# Weighing substitutions in a nanobody

The target is an ABM domain-containing protein: MEKKTIVARAEVLPGKEQEFISKAEPLIQGTRAEEGNISYNLYQNPSNPTAFIFYEEYKDQNAISVHAASAHFQAFGKAIEGLLASELVIESF

Starting nanobody, numbered sequentially along the chain: QGQLVESGGGLVQPGGSLRLSCADAGSFFRVVGLGWYRQAPGKERELVARIRPKGSTNYADFVKGRFTISRDNAKSTLYLQMNSLKPEDTAMYYCAKIFSPGDSRDLVYWGQGTRVTVSA

Predicted structure:
């Protein structure tokens, strides 16, 4: 039983920040409902508003796999295809 | 999962060629790294090739110019062209979405695989 922390960094195209936030709402709510999710929060950099971080905590690696297969995660991936300035960077700790 | 479906494997003689395909029914295809991994019996799964959303590629040292990774964004399909195949290339080959930076396997999601056998 090994808690996992995920930091997902997103750089959003200028002018797409509010759309990105709106598309993230179903992802956040769906993820928080997953049995294995401990926390899931989206933060925006106040000095660089196109920069965002998801800070995520899961009970174990299996919980991350369940999240990655979820409908809300897949829907988010499609919803943001035109919103990013660069590729997503996701790190596990 | 079943979001990634590999095909194109088979039996081939040394020196032969195969083209592997990977259809992605899921999402994130255009915003994350994609790659091919392989696993020979009794060995750990290892990266073969990776391609980033903007097109840059990385290959394992054992590839030595024999394999070419490519992607078709319109068809959401990843390819691996394998030439000059050797018996040591015999393995199960997996298509992968690679969310993590570097060579970490912690955030890699892959399909069921397609078998490649290289023997006389």
């Amino acid at each position: 039983m090994e808690k996992k922390t995920i930091v997902a960094r997103a750089e959003v195209l200028p002018g797409k920040e509010q759309e990105f936030i709106s598309k993230a709402e179903p992802l956040i709510q769906g993820t928080r409902a997953e049995e294995g999710n401990i926390s899931y929060n989206l933060y925006q950099n106040p000095s660089n508003p196109t920069a965002f971080i998801f800070y995520e905590e899961y009970k174990d690696q299996n919980a991350i796999s369940v999240h990655a297969a979820s409908a809300h995660f897949q829907a988010f991936g499609k919803a943001i295809e035109g919103l990013l300035a660069s590729e997503l960077v996701i790190e596990s700790f | 999962q079943g979001q990634l479906v590999e095909s194109g494997g088979g039996l081939v003689q040394p020196g032969g060629s195969l083209r592997l395909s990977c259809a992605d029914a899921g999402s994130f295809f255009r915003v994350v790294g994609l790659g091919w991994y392989r696993q020979a019996p009794g060995k750990e799964r290892e990266l073969v090739a990776r391609i980033r959303p903007k097109g840059s590629t990385n290959y394992a040292d054992f590839v030595k110019g024999r394999f070419t990774i490519s992607r078709d964004n319109a068809k959401s399909t990843l390819y691996l062209q394998m030439n000059s195949l050797k018996p040591e290339d015999t393995a199960m080959y997996y298509c992968a979405k690679i969310f993590s930076p570097g060579d970490s396997r912690d955030l890699v999601y892959w399909g069921q695989g397609t078998r490649v056998t290289v023997s006389a």

All structures and outcomes are computed rather than measured, with each effect drawn from a comparison of predicted complexes.

## Design 1

Problem: Binder S27 lies against target Q74 and G77, hydrogen-bonding to the Q74 backbone. Were the binder to carry S27M, how would it fare?

Solution: Likely worse than the start, which remains the working design. No reliable pose emerges. Methionine lacks serine's hydroxyl and may crowd the target helix.

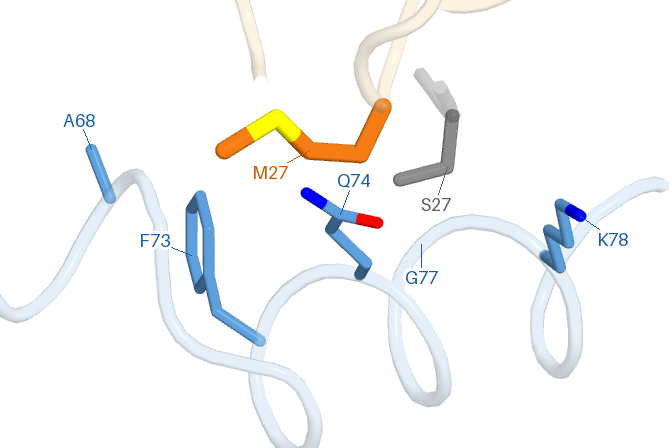
S27M, with the old side chain gray, the new one orange, and target residues including Q74 and G77 blue. In every panel, a dashed line is a polar contact in that particular model; the text goes by what most predictions agree on, which may be fewer bonds.

## Design 2

Problem: Binder V31 touches target L84 and shares a backbone hydrogen bond with target L88. What does V31Y do to predicted affinity?

Solution: It leaves it about unchanged, so valine stays. Tyrosine keeps both contacts and hydrogen-bonds to the backbone of target G82. Losses elsewhere may offset this: binder R52's salt bridge to target E87 and binder F99's backbone bond to target I90.

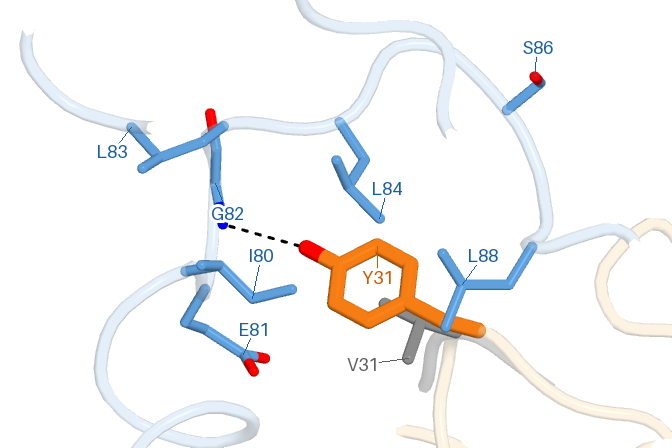
V31Y near target G82, L84 and L88.

## Design 3

Problem: Binder F28 nestles among target F73, F76, G77 and L88, while binder L107 meets target I6, I90, E91 and S92. Would F28V+L107V make binding worse or better?

Solution: Worse, by prediction, and the binder's placement is uncertain. Smaller side chains may underfill both patches, though their effects cannot be separated.

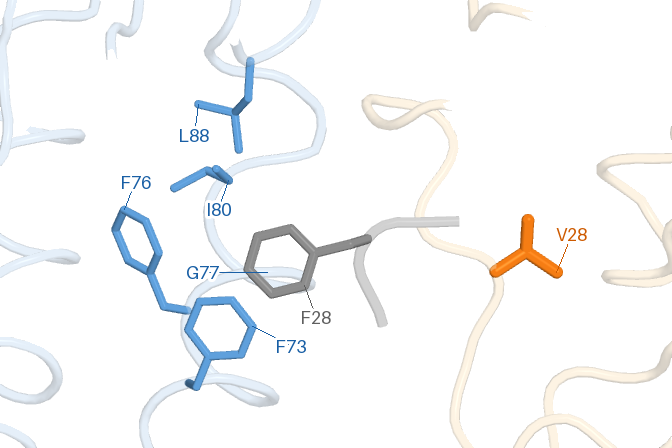
F28V, laid onto the working design's pose, with target F73, F76 and L88.

## Design 4

Problem: S27H replaces the binder serine beside target Q74 and G77. Keep, cut, or indifferent?

Solution: Cut; predicted binding worsens, with no dependable pose. Like methionine, histidine may be too bulky this close to the helix.

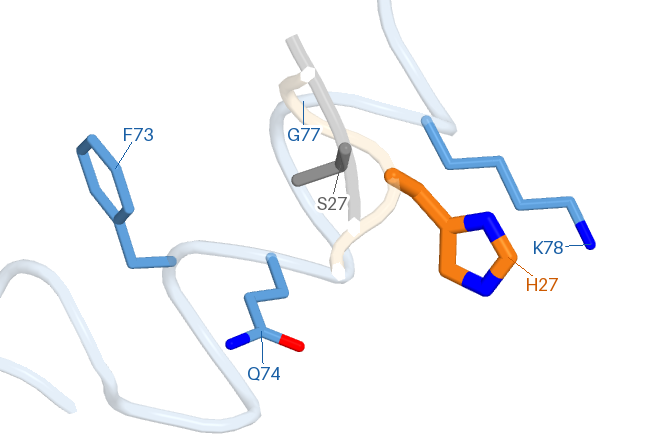
S27H beside target Q74, G77 and K78.

## Design 5

Problem: Binder F28 meets target F73 and F76, and binder P53 rests on target E87. How would F28H+P53N fare against the working design?

Solution: Likely worse, and the contacts are unresolved. A polar ring may suit the hydrophobic patch poorly, but either substitution could be responsible.

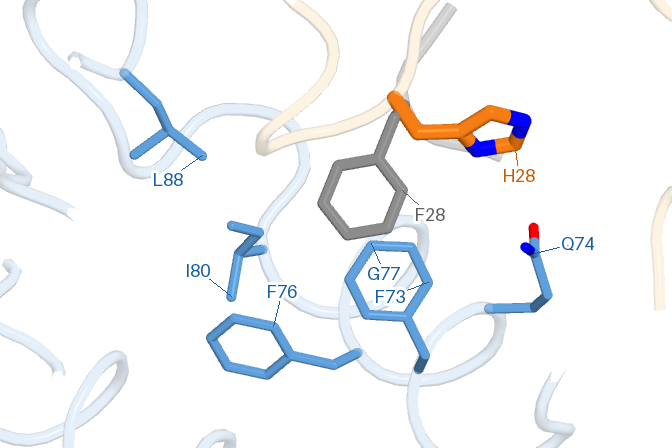
F28H among target F73, F76 and L88.

## Design 6

Problem: F28S alone removes the binder ring that touches target F73, F76, G77 and L88. What does it do to predicted affinity?

Solution: It lowers it, leaving no convincing pose. Serine is probably too small and polar to cover this patch between helix and loop.

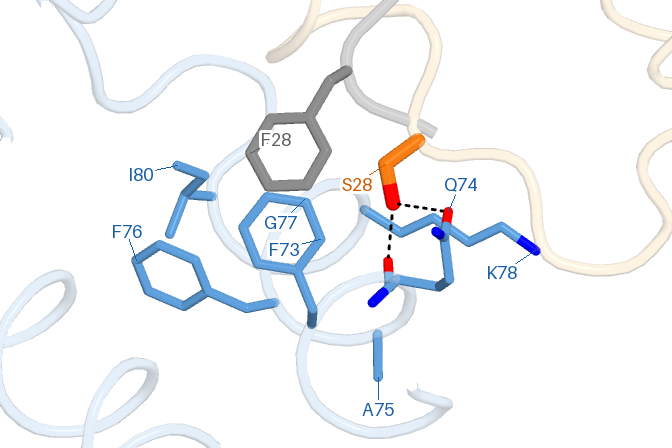
F28S with target F73, F76, G77 and I80.

## Design 7

Problem: Binder R52, in CDR2, forms a salt bridge with target E87. Would R52N make binding worse or better?

Solution: Neither, as modelled, and the working design retains arginine. Asparagine only grazes target E87, suggesting that the charge pair adds little, as is common when water competes for charged groups.

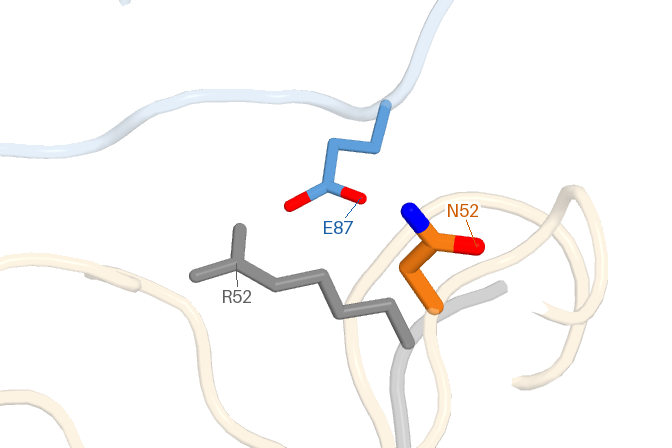
R52N beside target E87.

## Design 8

Problem: V31K puts a charge where the binder's valine touches target L84 and bonds to the L88 backbone. Keep, cut, or indifferent?

Solution: Cut; binding is expected to worsen. The pose is uncertain, but lysine may be a poor partner for the target's leucine.

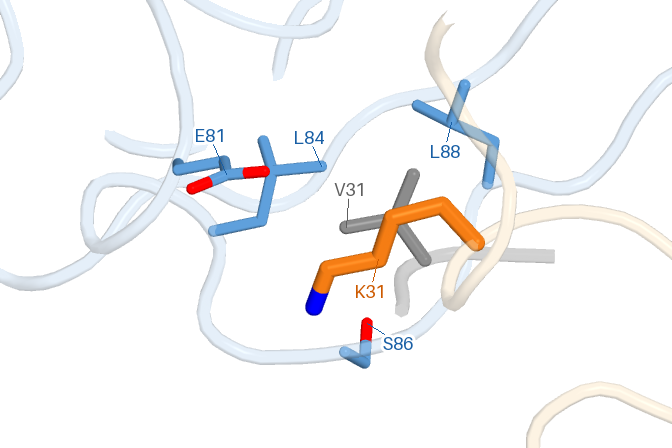
V31K near target E81, L84 and L88.

## Design 9

Problem: Binder F28 sits against target F73 and F76, while binder S100 just brushes target I90. How would a binder carrying F28M+S100F fare?

Solution: Likely worse than the working design, without a trustworthy pose. Flexible methionine may replace a flat ring poorly, or the added CDR3 bulk may not fit.

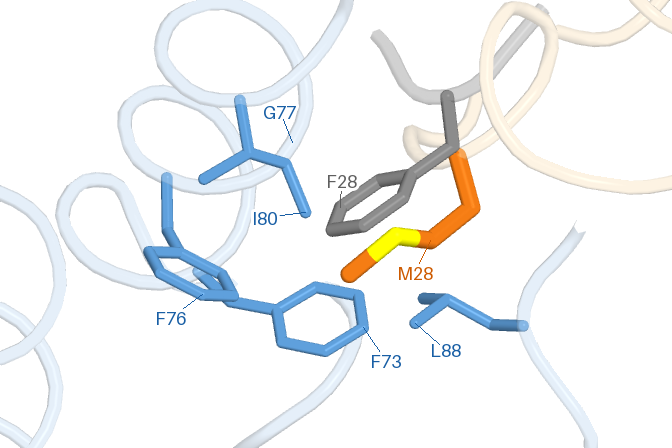
F28M among target F73, F76, I80 and L88.

## Design 10

Problem: Return to binder V31, beside target L84 and L88. What does V31F do to predicted affinity?

Solution: It lowers it, and the binder cannot be placed reliably. Size alone is no explanation, since tyrosine is tolerated. Perhaps a ring here needs the compensation of tyrosine's hydrogen bond to target G82.

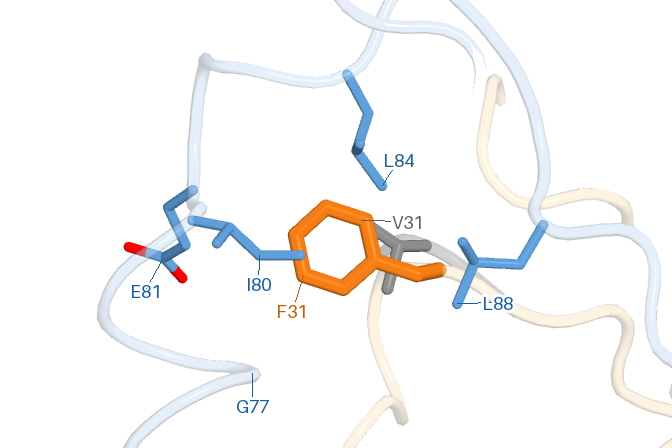
V31F near target I80, E81 and L84.

## Design 11

Problem: Binder V31 and F99 make backbone hydrogen bonds to target L88 and I90 respectively. The valine also touches target L84, and the phenylalanine target F73 and I90. Would V31N+F99V help or hurt?

Solution: It is predicted to hurt binding, and no clear pose forms. Both substitutions remove hydrophobic surface that may shelter those bonds, though neither is tested alone.

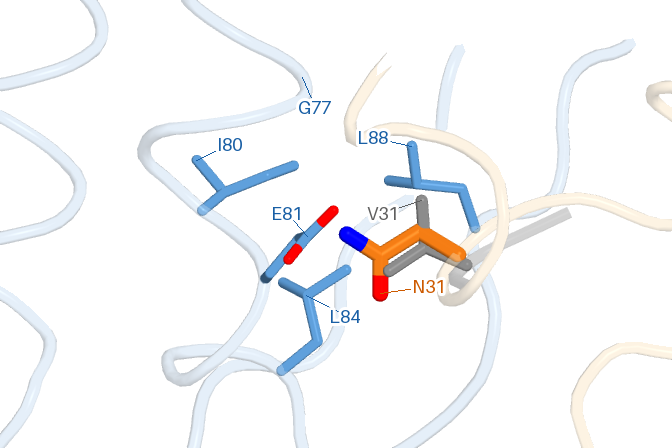
V31N, laid onto the working design's pose, with target L84 and L88.

## Design 12

Problem: Binder P101 rests against target E91, and binder D106 skims target Q61 and S92. What is the call on P101R+D106I: keep, cut, or indifferent?

Solution: Cut; modelled binding worsens, with no dependable contacts to explain why. Losing proline's rigidity or aspartate's polarity could unsettle CDR3.

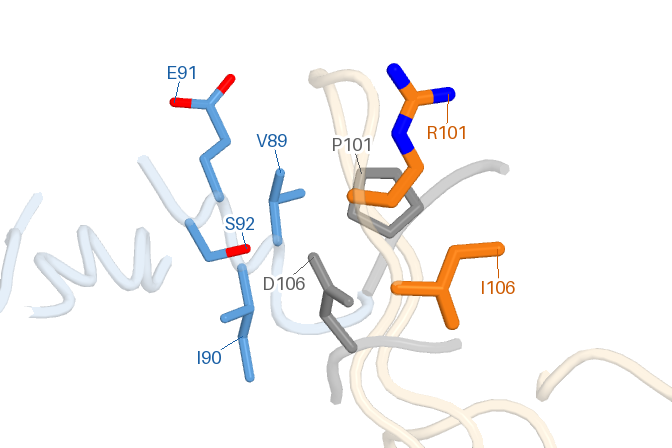
P101R+D106I along target V89, I90, E91 and S92.

## Design 13

Problem: Binder L107 lies across the target's strands at I6, I90, E91 and S92. Were the binder to carry L107F, how would it fare?

Solution: Likely better, and L107F enters the working design. Phenylalanine touches the same residues, so the gain may come from a broader, flatter side chain covering them more fully.

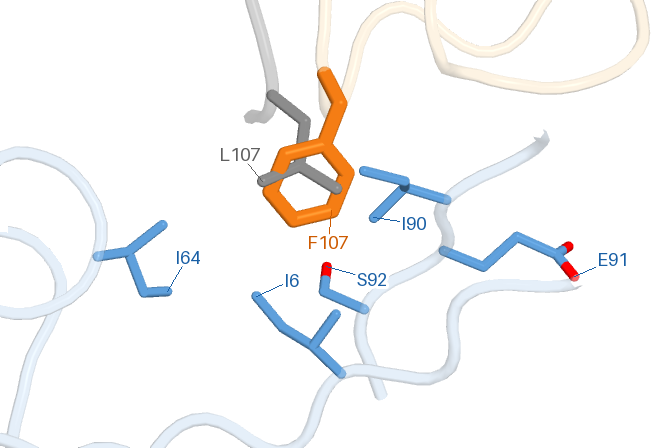
L107F against target I6, I64, I90 and S92.

## Design 14

Problem: Binder S100 makes only glancing contact with target I90. What does S100E do to predicted affinity?

Solution: It lowers it. The pose is unresolved, but a negative charge may be unwelcome near target E87 and E91.

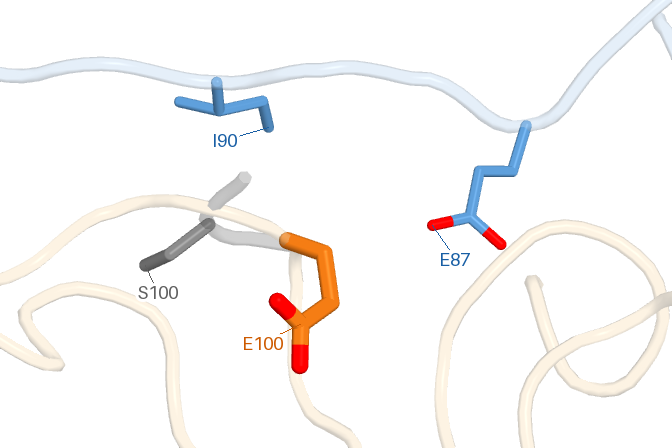
S100E near target E87 and I90.

## Design 15

Problem: Binder V32 scarcely reaches target E87 and L88, and binder P53 leans on that same glutamate. Would V32L+P53R make binding worse or better?

Solution: Worse, by prediction, with no reliable placement. Arginine might attract the glutamate, but either larger side chain could disturb the loops.

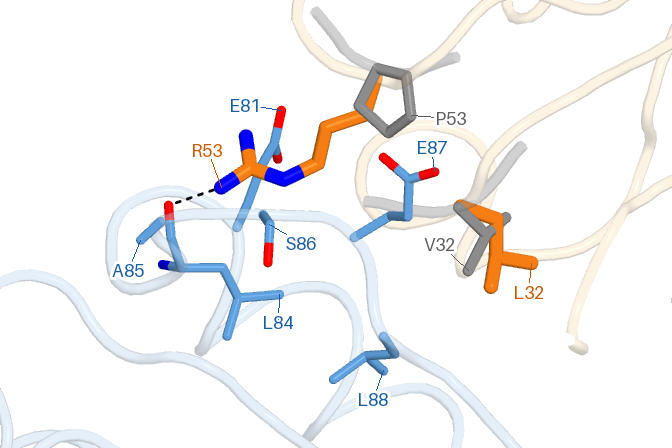
V32L+P53R near target L84, E87 and L88.

## Design 16

Problem: Binder G33, in CDR1, has no consistent contact with the target. Is G33P a keep, a cut, or indifferent?

Solution: Keep; predicted binding improves, and G33P joins L107F in the working design. Proline rests on target E87 and binder F99 gains contact with target L88, although binder R30 loses a salt bridge to target E81. Added packing and a stiffer loop plausibly outweigh that loss.

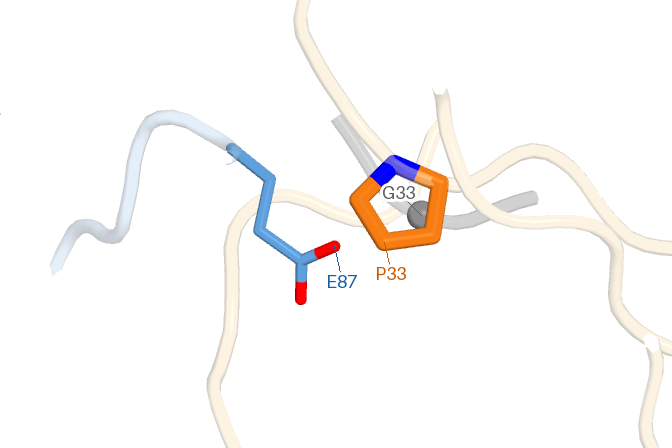
G33P beside target E87.

## Design 17

Problem: Binder P53 touches target E87, and binder Y109 touches target A68. How would P53M+Y109F fare against the working design?

Solution: Likely far better, and both are carried forward. Methionine spreads over target L84, S86 and E87, and its backbone hydrogen-bonds to that glutamate. Unlike proline, it has a backbone NH to donate. Binder F109 still meets target A68, now without a hydroxyl. The new contacts arise at position 53, but the gain belongs to the pair.

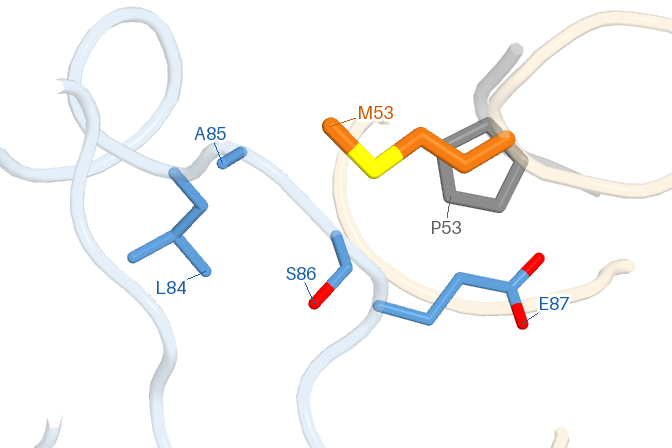
P53M along target L84, A85, S86 and E87.

## Design 18

Problem: Binder F28 now contacts target F73, F76, G77, I80 and L88. What does F28K do to predicted affinity?

Solution: It lowers it sharply, and no credible pose remains. Lysine probably both forfeits the ring's packing and brings a charge into hydrophobic surroundings.

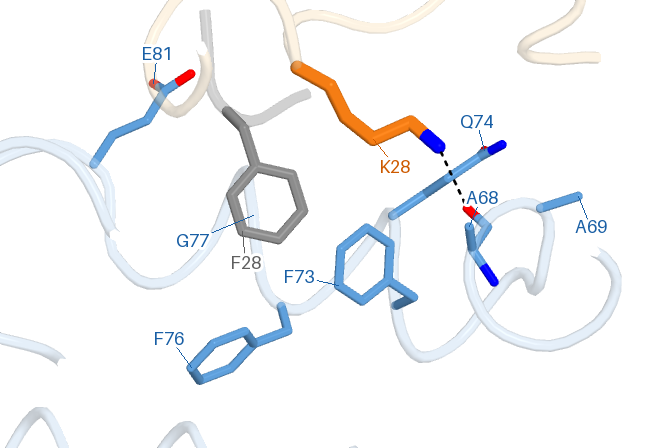
F28K near target F73, F76 and G77.

## Design 19

Problem: Binder F29 lightly brushes target E81, while binder P101 lies on target V89 and E91. Would F29M+P101G make binding worse or better?

Solution: Far worse, as computed. Methionine stays marginal, and glycine only grazes target V89 and I90. Binder V31 and F99 gain contact with target I80 and F73 respectively, but binder S27 loses its backbone hydrogen bond to target Q74 and its packing against target Q74 and G77. A looser CDR3 or a reshaped CDR1 could be the cause.

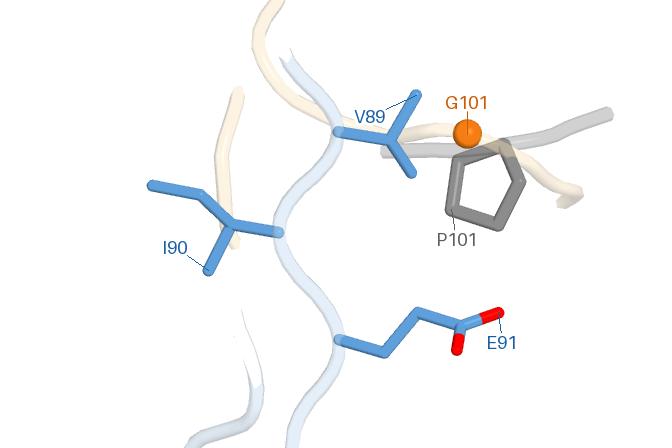
P101G beside target V89, I90 and E91.

## What the target wants

The best overall is design 17, which carries G33P+P53M+L107F+Y109F and is predicted to bind far better than the start: QGQLVESGGGLVQPGGSLRLSCADAGSFFRVVPLGWYRQAPGKERELVARIRMKGSTNYADFVKGRFTISRDNAKSTLYLQMNSLKPEDTAMYYCAKIFSPGDSRDFVFWGQGTRVTVSA

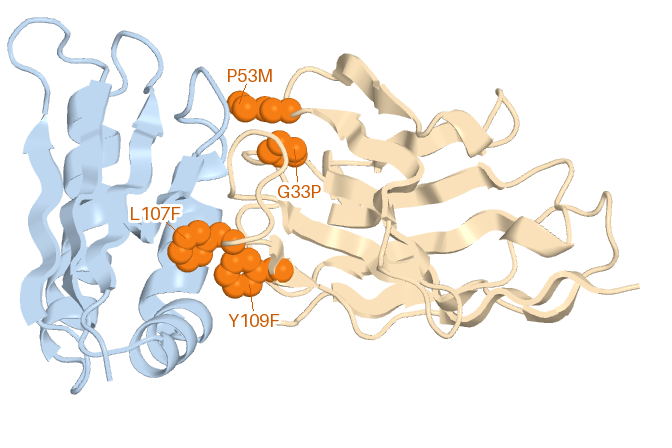
The final complex, with the target pale blue, the binder pale orange, and side chains that differ from the start as orange spheres.

At the target helix spanning F73 to E81, the predictions favor a small hydrogen-bonding serine at binder position 27 and phenylalanine at 28. Every design that replaces either fares worse. Binder R30 also pairs with target E81 in the final complex.

Along the target loop from L84 to L88, they favor valine at binder position 31, with tyrosine tolerated, and proline at 33. Methionine at 53 is favored together with phenylalanine at 109, which faces target A68. Binder R52's salt bridge appears dispensable, at least in the starting design.

On the target's strands, the favored binder keeps F99, backbone-bonded to target I90, and P101, against target V89 and E91. An aromatic ring is preferred to leucine at binder position 107, where it ends up against target I64 and I90.

The predictions argue against bulk at binder position 27, small or charged residues at 28, lysine or phenylalanine at 31, and glutamate at 100. Replacing binder P101 also looks risky, though that evidence comes only from paired substitutions.